# Designing an antibody against a pentapeptide repeat protein

The surface this antibody Fv covers is a patch of loops on a pentapeptide repeat-containing protein from an unclassified Nostoc. It mixes acidic, basic and nonpolar side chains. All structures and binding outcomes here are computed, with no measurements behind them.

Target: MDRVNRDELIRRCAAGERNFAGFKLDGDLSGIDLSGADLTGNDMEEFYLASAILKRVNLVNAKLFEACLDGTDLTKADLIGADLRRARLDVANLTNADLRGARFHNTRFHKANLIGANLSGTNLGGCDF

Starting design: VH: QVQLQESGPGLVAPSQSLSITCTVSGFSLTSYDVNWVRQPPGKGLEWLGMIESDGDTYYNSALKSRLSISKDNSKSQVFLKMNSLHTDDTARYYCARSRLGPLDYWGQGTTVTVSS VL: DIVLTQSPASLSASVGETVTITCRASGNIGRYLAWYQQKQGKSPQLLVYYSKILADGVPSRFSGSGSGTQYSLKINSLQPDDFGSYYCQHTYDDPYTFGGGTKLEIK

Here is the predicted structure of the unmutated complex.
Amino acid sequence: MDRVNRDELIRRCAAGERNFAGFKLDGDLSGIDLSGADLTGNDMEEFYLASAILKRVNLVNAKLFEACLDGTDLTKADLIGADLRRARLDVANLTNADLRGARFHNTRFHKANLIGANLSGTNLGGCDF
Amino acid sequence: QVQLQESGPGLVAPSQSLSITCTVSGFSLTSYDVNWVRQPPGKGLEWLGMIESDGDTYYNSALKSRLSISKDNSKSQVFLKMNSLHTDDTARYYCARSRLGPLDYWGQGTTVTVSS
Amino acid sequence: DIVLTQSPASLSASVGETVTITCRASGNIGRYLAWYQQKQGKSPQLLVYYSKILADGVPSRFSGSGSGTQYSLKINSLQPDDFGSYYCQHTYDDPYTFGGGTKLEIK
């Protein structure tokens, strides 16, 4: 399994790489711009993604259990089937994000923007808005 | 370069009000939160409250009835007001910046003594 | 309100020793726990946030750990500049309370 540290991830993404599915990433991705990246199925449990810019990112089936996504920009992100249980997304921008089939339990969304987000097939029980 | 600086009255009589100004530079009050923390002489840190970038305020539960935090974004100033002072309110008062939690930059603090 | 209990309240150690300071939360705060260092007569400075992430410029001999309700700050190979007071703070829900502090003194 290939590992990519934070600095290398920034460099490779700035050079135009977008496919990081199957890589093992560092647990601190705060403030990073990964817009348009493919992170399908990545294991990011307990990751610190605060203020990351993740516009149009592919997070299909990503493992985000207990991750901190506070202040992230997830505009038009694909989160189909993502595991967001116990994640925090306070003040995140989820405008037009696709959350179909995502898992929520004790997920926190204080002041998050969900305008246009697709929540079909989700259970929002135990979520805090 | 991020800086925060507190300016307060120094000496205040009991039952009067305390007003402290935090002047910030190197960041916008529309992008960051500002917290107030105090420290009595020889004692630990006590969180007093904060004002978020959007203007929402949160207060220490025990002091909430006596505290008010406000700001002027255009002047880069945050204000702490505390009513009905007691001698136990004698402390060094700090303002500190946060974004989504940790207090990453602190002012030098200003000492307020409440004495008759 | 979440109460943070630090231990020990004070600790004496020699330069070169390794010390561990603990913080216990009265409720589950996940990894939303920060550590601050305050040297005598100075303002506090952020050392660790999100339980384990070192703030910029903090030497790697500092490390944080824990999740849920139990947290530790470990300082390897103490230097003279490390003596002072240490505070934990949670940022899970308001009020964002501090622990009572640990004073680290030179032996």
């Amino acid at each position: 399994m290939d590992r990519v540290n934070r600095d290398e991830l920034i460099r490779r993404c700035a050079a135009g790489e977008r496919n990081f599915a199957g890589f093992k990433l560092d647990g601190d991705l705060s403030g990073i711009d990964l817009s348009g990246a493919d992170l399908t199925g990545n294991d990011m449990e307990e990751f610190y993604l605060a203020s990351a810019i993740l516009k149009r990112v592919n997070l299909v089936n990503a493992k985000l259990f207990e991750a901190c996504l506070d202040g992230t920009d997830l505009t038009k992100a694909d989160l189909i089937g993502a595991d967001l249980r116990r994640a925090r997304l306070d003040v995140a921008n989820l405008t037009n994000a696709d959350l179909r089939g995502a898992r929520f339990h004790n997920t926190r969304f204080h002041k998050a923007n969900l305008i246009g987000a697709n929540l079909s097939g989700t259970n929002l029980g135990g979520c805090d808005f | 370069q991020v800086q925060l600086q507190e300016s307060g009255p120094g000496l205040v009589a009991p039952s009067q009000s305390l007003s402290i100004t935090c002047t910030v530079s190197g960041f916008s009050l529309t992008s960051y939160d500002v917290n107030w923390v105090r420290q009595p002489p020889g004692k630990g840190l006590e969180w007093l409250g904060m004002i978020e970038s959007d203007g929402d305020t949160y207060y220490n539960s025990a002091l909430k009835s006596r505290l008010s935090i406000s700001k002027d974004n255009s002047k880069s100033q945050v204000f702490l007001k505390m009513n009905s002072l007691h001698t136990d309110d004698t402390a060094r008062y700090y303002c500190a910046r946060s974004r989504l939690g940790p207090l990453d930059y602190w002012g030098q603090g200003t000492t307020v003594t409440v004495s008759s | 309100d979440i109460v943070l209990t630090q231990s020990p309240a004070s600790l004496s150690a020699s330069v070169g020793e390794t010390v561990t300071i603990t913080c216990r939360a009265s409720g589950n705060i996940g990894r939303y726990l920060a550590w601050y260092q305050q040297k005598q007569g100075k303002s506090p400075q952020l050392l660790v946030y999100y339980s384990k992430i070192l703030a910029d410029g903090v030497p790697s001999r500092f490390s944080g750990s824990g999740s849920g309700t139990q947290y530790s700050l470990k300082i390897n190979s103490l230097q003279p500049d490390d003596f002072g007071s240490y505070y934990c703070q949670h940022t899970y829900d308001d009020p964002y309370t501090f622990g009572g502090g640990t004073k680290l003194e030179i032996k």

H: and L: mark the antibody's heavy and light chains, each numbered sequentially, and unprefixed residues belong to the target. Each variant is built on and compared with the current lead, initially the starting design.

## L:Asp94Asn

In the model, does L:Asp94Asn tighten or loosen the complex?

Prediction: It tightens the modelled complex. Neither side chain at this CDR-L3 position makes steady contact with the target. The edit removes a negative charge while keeping a similar shape, but the contacts do not explain the gain. This variant becomes the current lead.

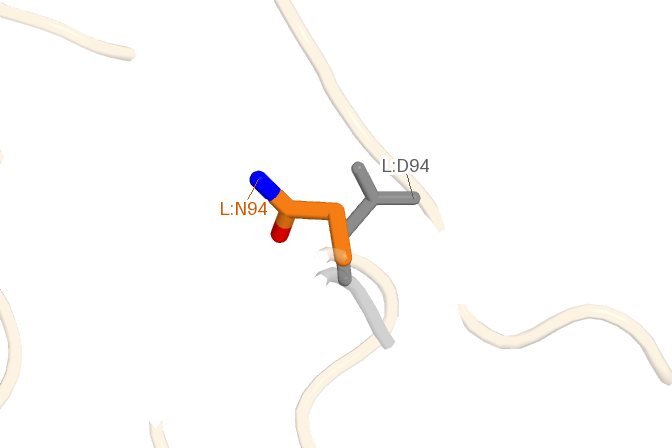
L:Asp94Asn is shown with the old side chain gray and the new one orange; target residues, blue in other close-ups, are too distant to appear. Each close-up shows one of several predicted models, with close polar atoms joined by dashes; the discussion ignores those that don't recur across predictions.

## L:Arg31Leu and L:Tyr92Leu

Do L:Arg31Leu and L:Tyr92Leu strengthen binding?

Prediction: No, predicted binding gets much weaker. In CDR-L1, L:Arg31 rests against Glu46 and hydrogen-bonds to its backbone, whereas leucine only grazes it. In CDR-L3, the backbone of L:Tyr92 bonds to Arg88 and Arg108, and leucine keeps only the Arg88 bond. Either loss could matter, and both edits are dropped.

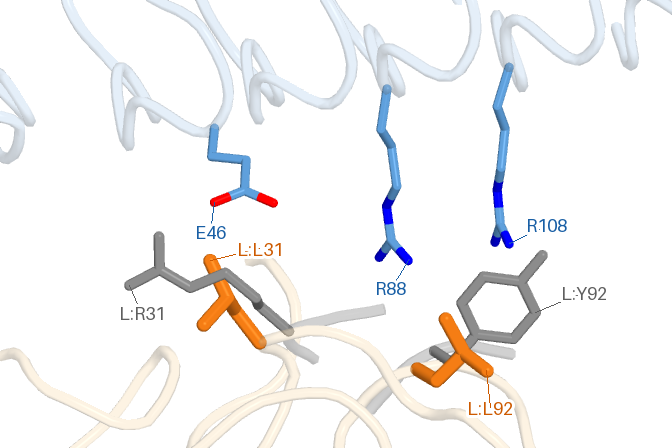
L:Arg31Leu and L:Tyr92Leu are shown with Glu46, Arg88 and Arg108.

## H:Ser53Pro and L:Tyr49Phe

Does binding survive H:Ser53Pro and L:Tyr49Phe intact?

Prediction: Yes, and it is expected to improve. The framework residue L:Phe49 lies against Tyr48 as the tyrosine does, while neighbouring L:Tyr50 gains contact with Phe47 and a hydrogen bond to the Glu46 backbone. Neither H:Ser53 nor H:Pro53 steadily touches the target, though proline may stiffen CDR-H2. The credit cannot be divided, and both edits join the current lead.

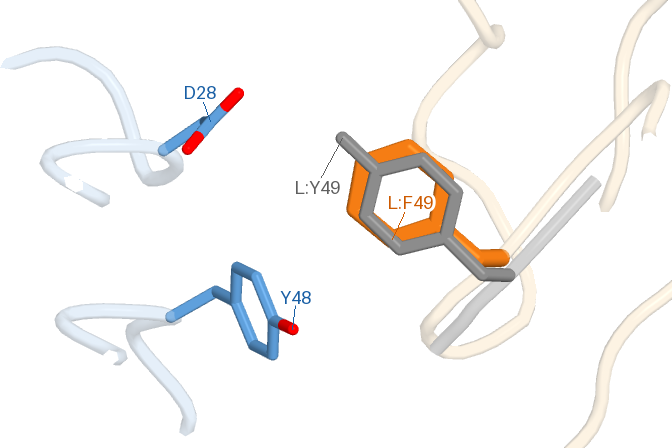
L:Tyr49Phe is shown with Asp28 and Tyr48.

## H:Leu103Met and L:Arg31His

Do H:Leu103Met and L:Arg31His tighten or loosen the modelled complex?

Prediction: Neither; computed binding stays about the same. L:His31 keeps the arginine's packing against Glu46 but loses the hydrogen bond to its backbone, which suggests that this bond is dispensable. In CDR-H3, neither H:Leu103 nor its replacement has a lasting target contact. The current lead is unchanged.

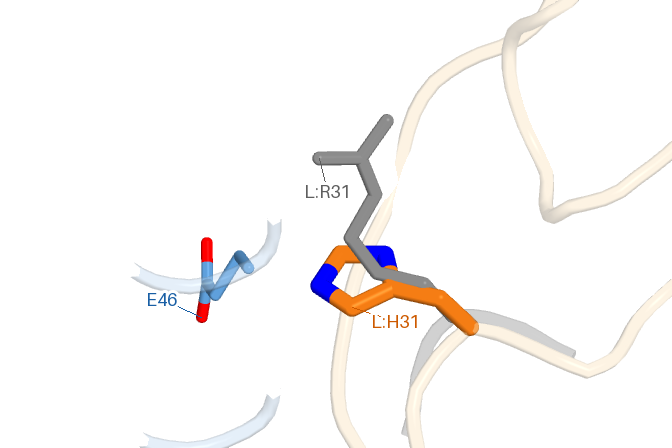
L:Arg31His is shown beside Glu46.

## L:Tyr50Asp

Does L:Tyr50Asp strengthen binding?

Prediction: No, modelled binding becomes far weaker. In CDR-L2, L:Tyr50 nestles among Glu46, Phe47, Tyr48 and Cys68 and hydrogen-bonds to the backbones of Glu46 and Glu66. With aspartate, the antibody cannot be placed reliably, so its new contacts are unknown. Losing the ring and putting a negative charge near two glutamates are both plausible causes. The edit is discarded.

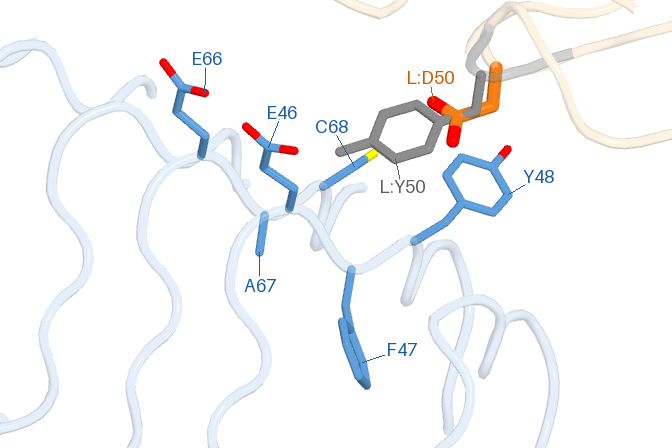
L:Tyr50Asp is shown with Glu46, Phe47, Tyr48, Glu66 and Cys68.

## H:Arg99Asp and H:Pro102Asn

Does binding survive H:Arg99Asp and H:Pro102Asn intact?

Prediction: No, it weakens sharply in the model. H:Arg99 brushes Ser51, Gly71 and Val91, while aspartate holds no steady contact. H:Asn102 skims Tyr48 much as proline does. Between them, H:Leu100 loses its packing against Val91, so reversing a charge or removing a rigid proline may reshape CDR-H3. Neither edit is kept.

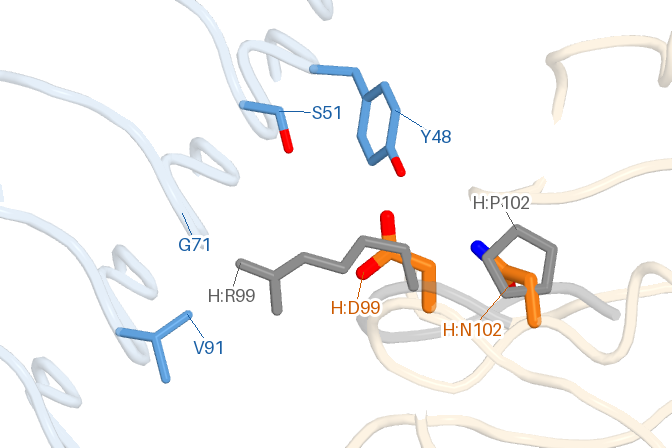
H:Arg99Asp and H:Pro102Asn are shown with Tyr48, Ser51, Gly71 and Val91.

## L:Tyr50Leu

In the model, does L:Tyr50Leu tighten or loosen the complex?

Prediction: It greatly loosens the modelled complex. The tyrosine's packing and two hydrogen bonds give way to an uncertain binding arrangement. Since leucine is neutral, charge alone cannot explain both failures here. A likelier shared cause is loss of the broad, flat side chain against Tyr48 and Cys68. The current lead stands.

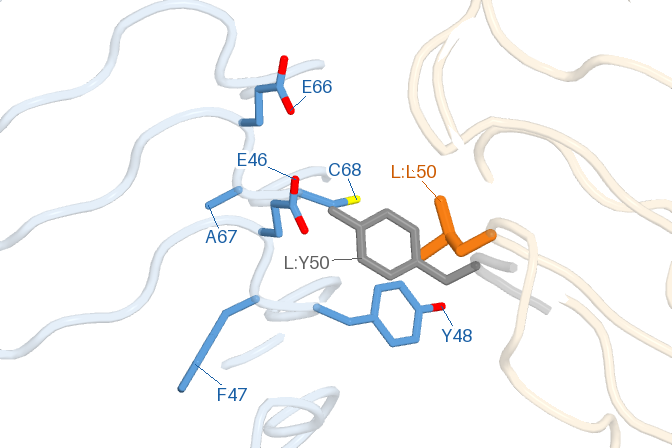
L:Tyr50Leu is shown with Glu46, Phe47, Tyr48, Glu66 and Cys68.

## L:Tyr32Gly

Does L:Tyr32Gly strengthen binding?

Prediction: No, computed binding gets much weaker. In CDR-L1, L:Tyr32 presses against Cys68 and Arg88. Glycine keeps neither contact, and L:Tyr50 also loses its packing with Phe47. Removing the ring probably leaves a gap at the interface and may make the loop more flexible. The edit is rejected.

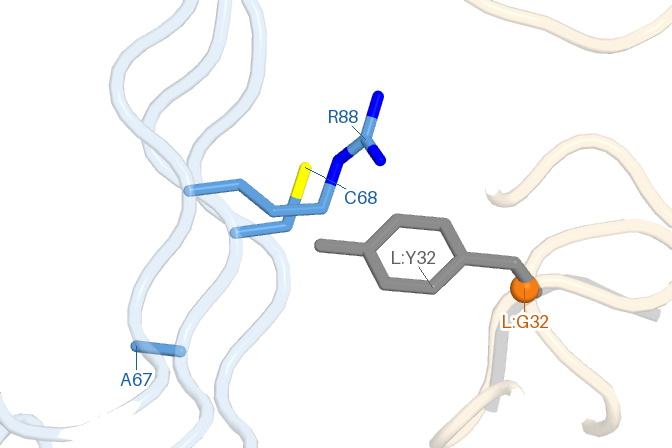
L:Tyr32Gly is shown with Ala67, Cys68 and Arg88.

## H:Glu52Tyr

Does binding survive H:Glu52Tyr intact?

Prediction: No, it is predicted to weaken. H:Glu52 forms a salt bridge with Lys111, as do its CDR-H2 neighbours H:Asp54 and H:Asp56. Tyrosine finds no stable partner, and L:Arg31 also loses its bond to the Glu46 backbone. A neutral ring seems a poor substitute for an acid facing lysine, and the current lead keeps glutamate.

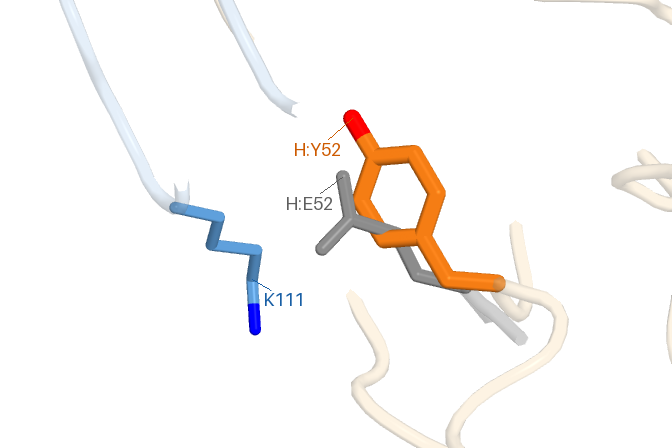
H:Glu52Tyr is shown beside Lys111.

## H:Leu100Arg and L:Tyr50Phe

Do H:Leu100Arg and L:Tyr50Phe tighten or loosen the modelled complex?

Prediction: They tighten it in the model. H:Arg100 keeps the leucine's contacts with Asp70 and Val91, adds packing and a salt bridge with Asp90, and makes a backbone hydrogen bond to Arg88. It also brings positive charge near Lys111, a possible cost. Next door, H:Arg99 gains a hydrogen bond to Ser51.

L:Phe50 stays against Tyr48 and Cys68 but gives up both of the tyrosine's hydrogen bonds and its packing with Glu46 and Phe47. Set beside the aspartate and leucine variants, this suggests that the ring matters more than the hydroxyl. The arginine may supply the gain, but neither edit is tested alone. Both enter the current lead.

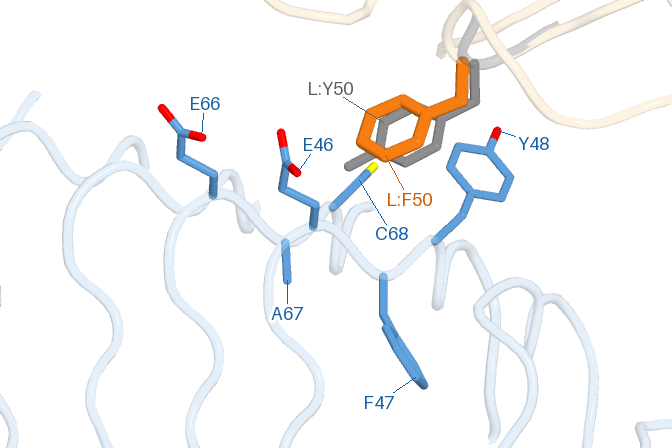
L:Tyr50Phe is shown with Glu46, Phe47, Tyr48, Glu66 and Cys68.

## H:Pro102Arg and L:Tyr32Asp

Do H:Pro102Arg and L:Tyr32Asp strengthen binding?

Prediction: No, expected binding falls steeply. In the current lead, H:Pro102 lightly touches Tyr48 and L:Tyr32 lies against Cys68 and Arg88. The variant has no dependable placement from which to read contacts. Loss of the ring fits the glycine result, although a long, charged replacement for proline could also contribute. Both edits are dropped.

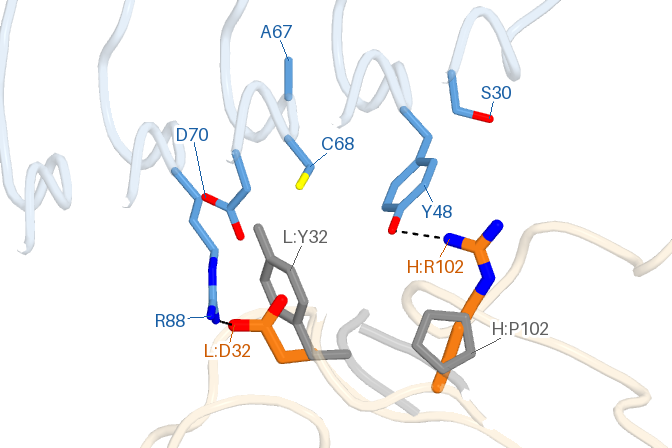
H:Pro102Arg and L:Tyr32Asp are shown with Tyr48, Cys68, Asp70 and Arg88.

## L:Tyr92Ile and L:Asp93Ser

Does binding survive L:Tyr92Ile and L:Asp93Ser intact?

Prediction: No, modelled binding weakens. L:Ile92 preserves the backbone hydrogen bonds to Arg88 and Arg108, but L:Ser93 only brushes Arg108, where aspartate forms a salt bridge. The missing charge pair is a likely cause, though isoleucine may share the blame. The current lead stays as it is.

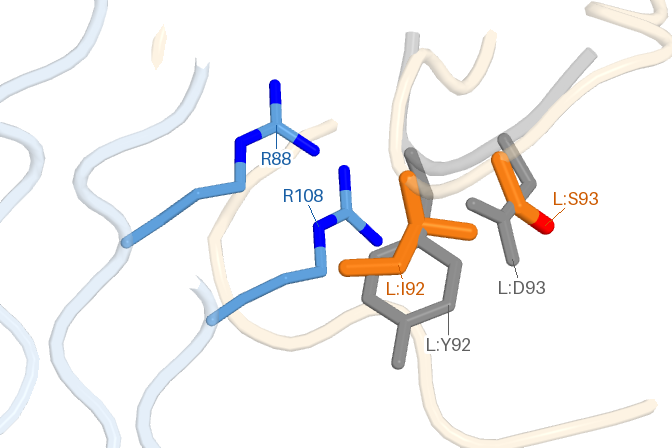
L:Tyr92Ile and L:Asp93Ser are shown with Arg88 and Arg108.

## L:Tyr32Met and L:Phe49Tyr

In the model, do L:Tyr32Met and L:Phe49Tyr tighten or loosen the complex?

Prediction: They loosen the computed complex greatly. L:Met32 retains the tyrosine's contact with Arg88 but loses Cys68. The restored L:Tyr49 still meets Tyr48 and adds a hydrogen bond to Asp28.

Elsewhere, L:Arg31 trades its bond to the Glu46 backbone for a salt bridge with Glu66, and H:Arg100 loses both its Arg88 bond and its closeness to Lys111. The new polar contacts apparently cannot offset the losses. As in the other variants lacking L:Tyr32, the missing ring is a plausible cause. Neither edit is kept.

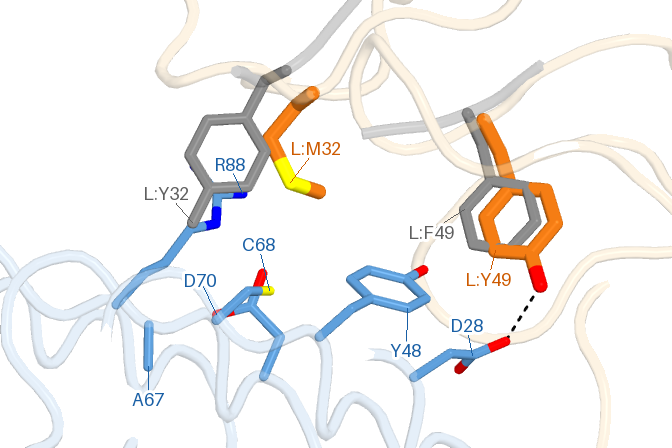
L:Tyr32Met and L:Phe49Tyr are shown with Asp28, Tyr48, Cys68 and Arg88.

## H:Tyr58Phe and H:Arg100Val

Do H:Tyr58Phe and H:Arg100Val strengthen binding?

Prediction: No, predicted binding gets weaker. H:Val100 keeps the contacts with Asp70 and Val91 and the backbone bond to Arg88, but this short, neutral side chain loses the packing and salt bridge with Asp90. In CDR-H2, H:Phe58 loses the tyrosine's faint contact with Lys111. The result supports a role for the Asp90 pairing without isolating it, and both edits are set aside.

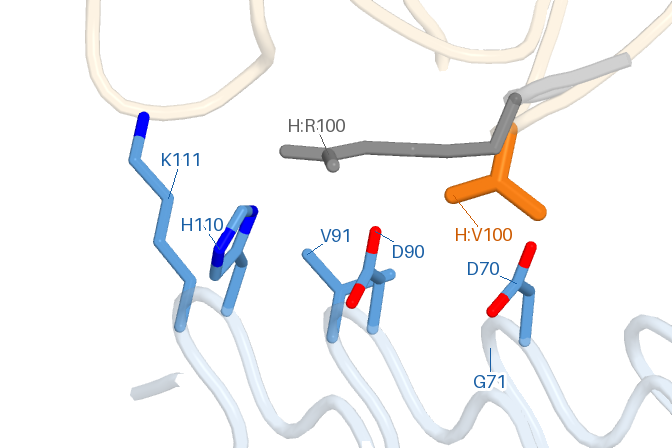
H:Arg100Val is shown with Asp70, Asp90, Val91 and Lys111.

## What this target wants from a binder

The best design carries H:Ser53Pro, H:Leu100Arg, L:Tyr49Phe, L:Tyr50Phe and L:Asp94Asn. It is predicted to bind far better than the starting design, with a confidently modelled interface.

Final design: VH: QVQLQESGPGLVAPSQSLSITCTVSGFSLTSYDVNWVRQPPGKGLEWLGMIEPDGDTYYNSALKSRLSISKDNSKSQVFLKMNSLHTDDTARYYCARSRRGPLDYWGQGTTVTVSS VL: DIVLTQSPASLSASVGETVTITCRASGNIGRYLAWYQQKQGKSPQLLVFFSKILADGVPSRFSGSGSGTQYSLKINSLQPDDFGSYYCQHTYDNPYTFGGGTKLEIK

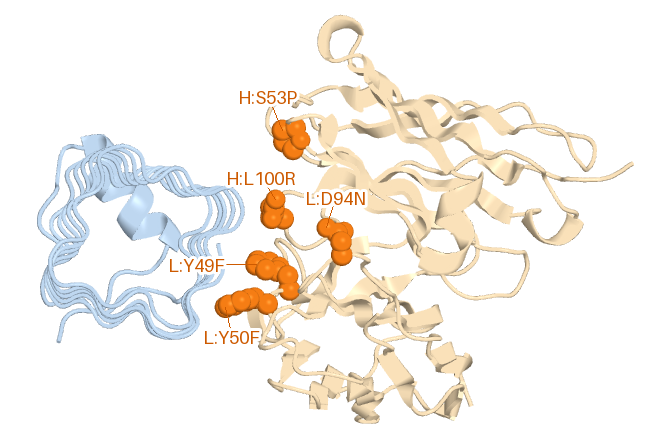
The final complex is shown with the target pale blue, the binder pale orange and side chains that differ from the start as orange spheres.

The predictions favor aromatic rings against Tyr48, Cys68 and Arg88, supplied by L:Tyr32 and L:Phe50, with L:Phe49 alongside. They also favor matched charges: H:Glu52 and its acidic neighbours at Lys111, L:Asp93 at Arg108, and the long, basic H:Arg100 at Asp90. Support for the last two comes from paired edits. Backbone hydrogen bonds from CDR-L3 to Arg88 and Arg108, and a side chain that packs against Glu46, also appear worth preserving. Outside the direct contacts, neutral L:Asn94 is preferred to aspartate.

The predictions disfavor swapping the rings of L:Tyr32 or L:Phe50 for small, acidic or aliphatic side chains, removing the acids that face the target's basic residues, and replacing H:Arg99 and H:Pro102 together, even though their own target contacts are modest.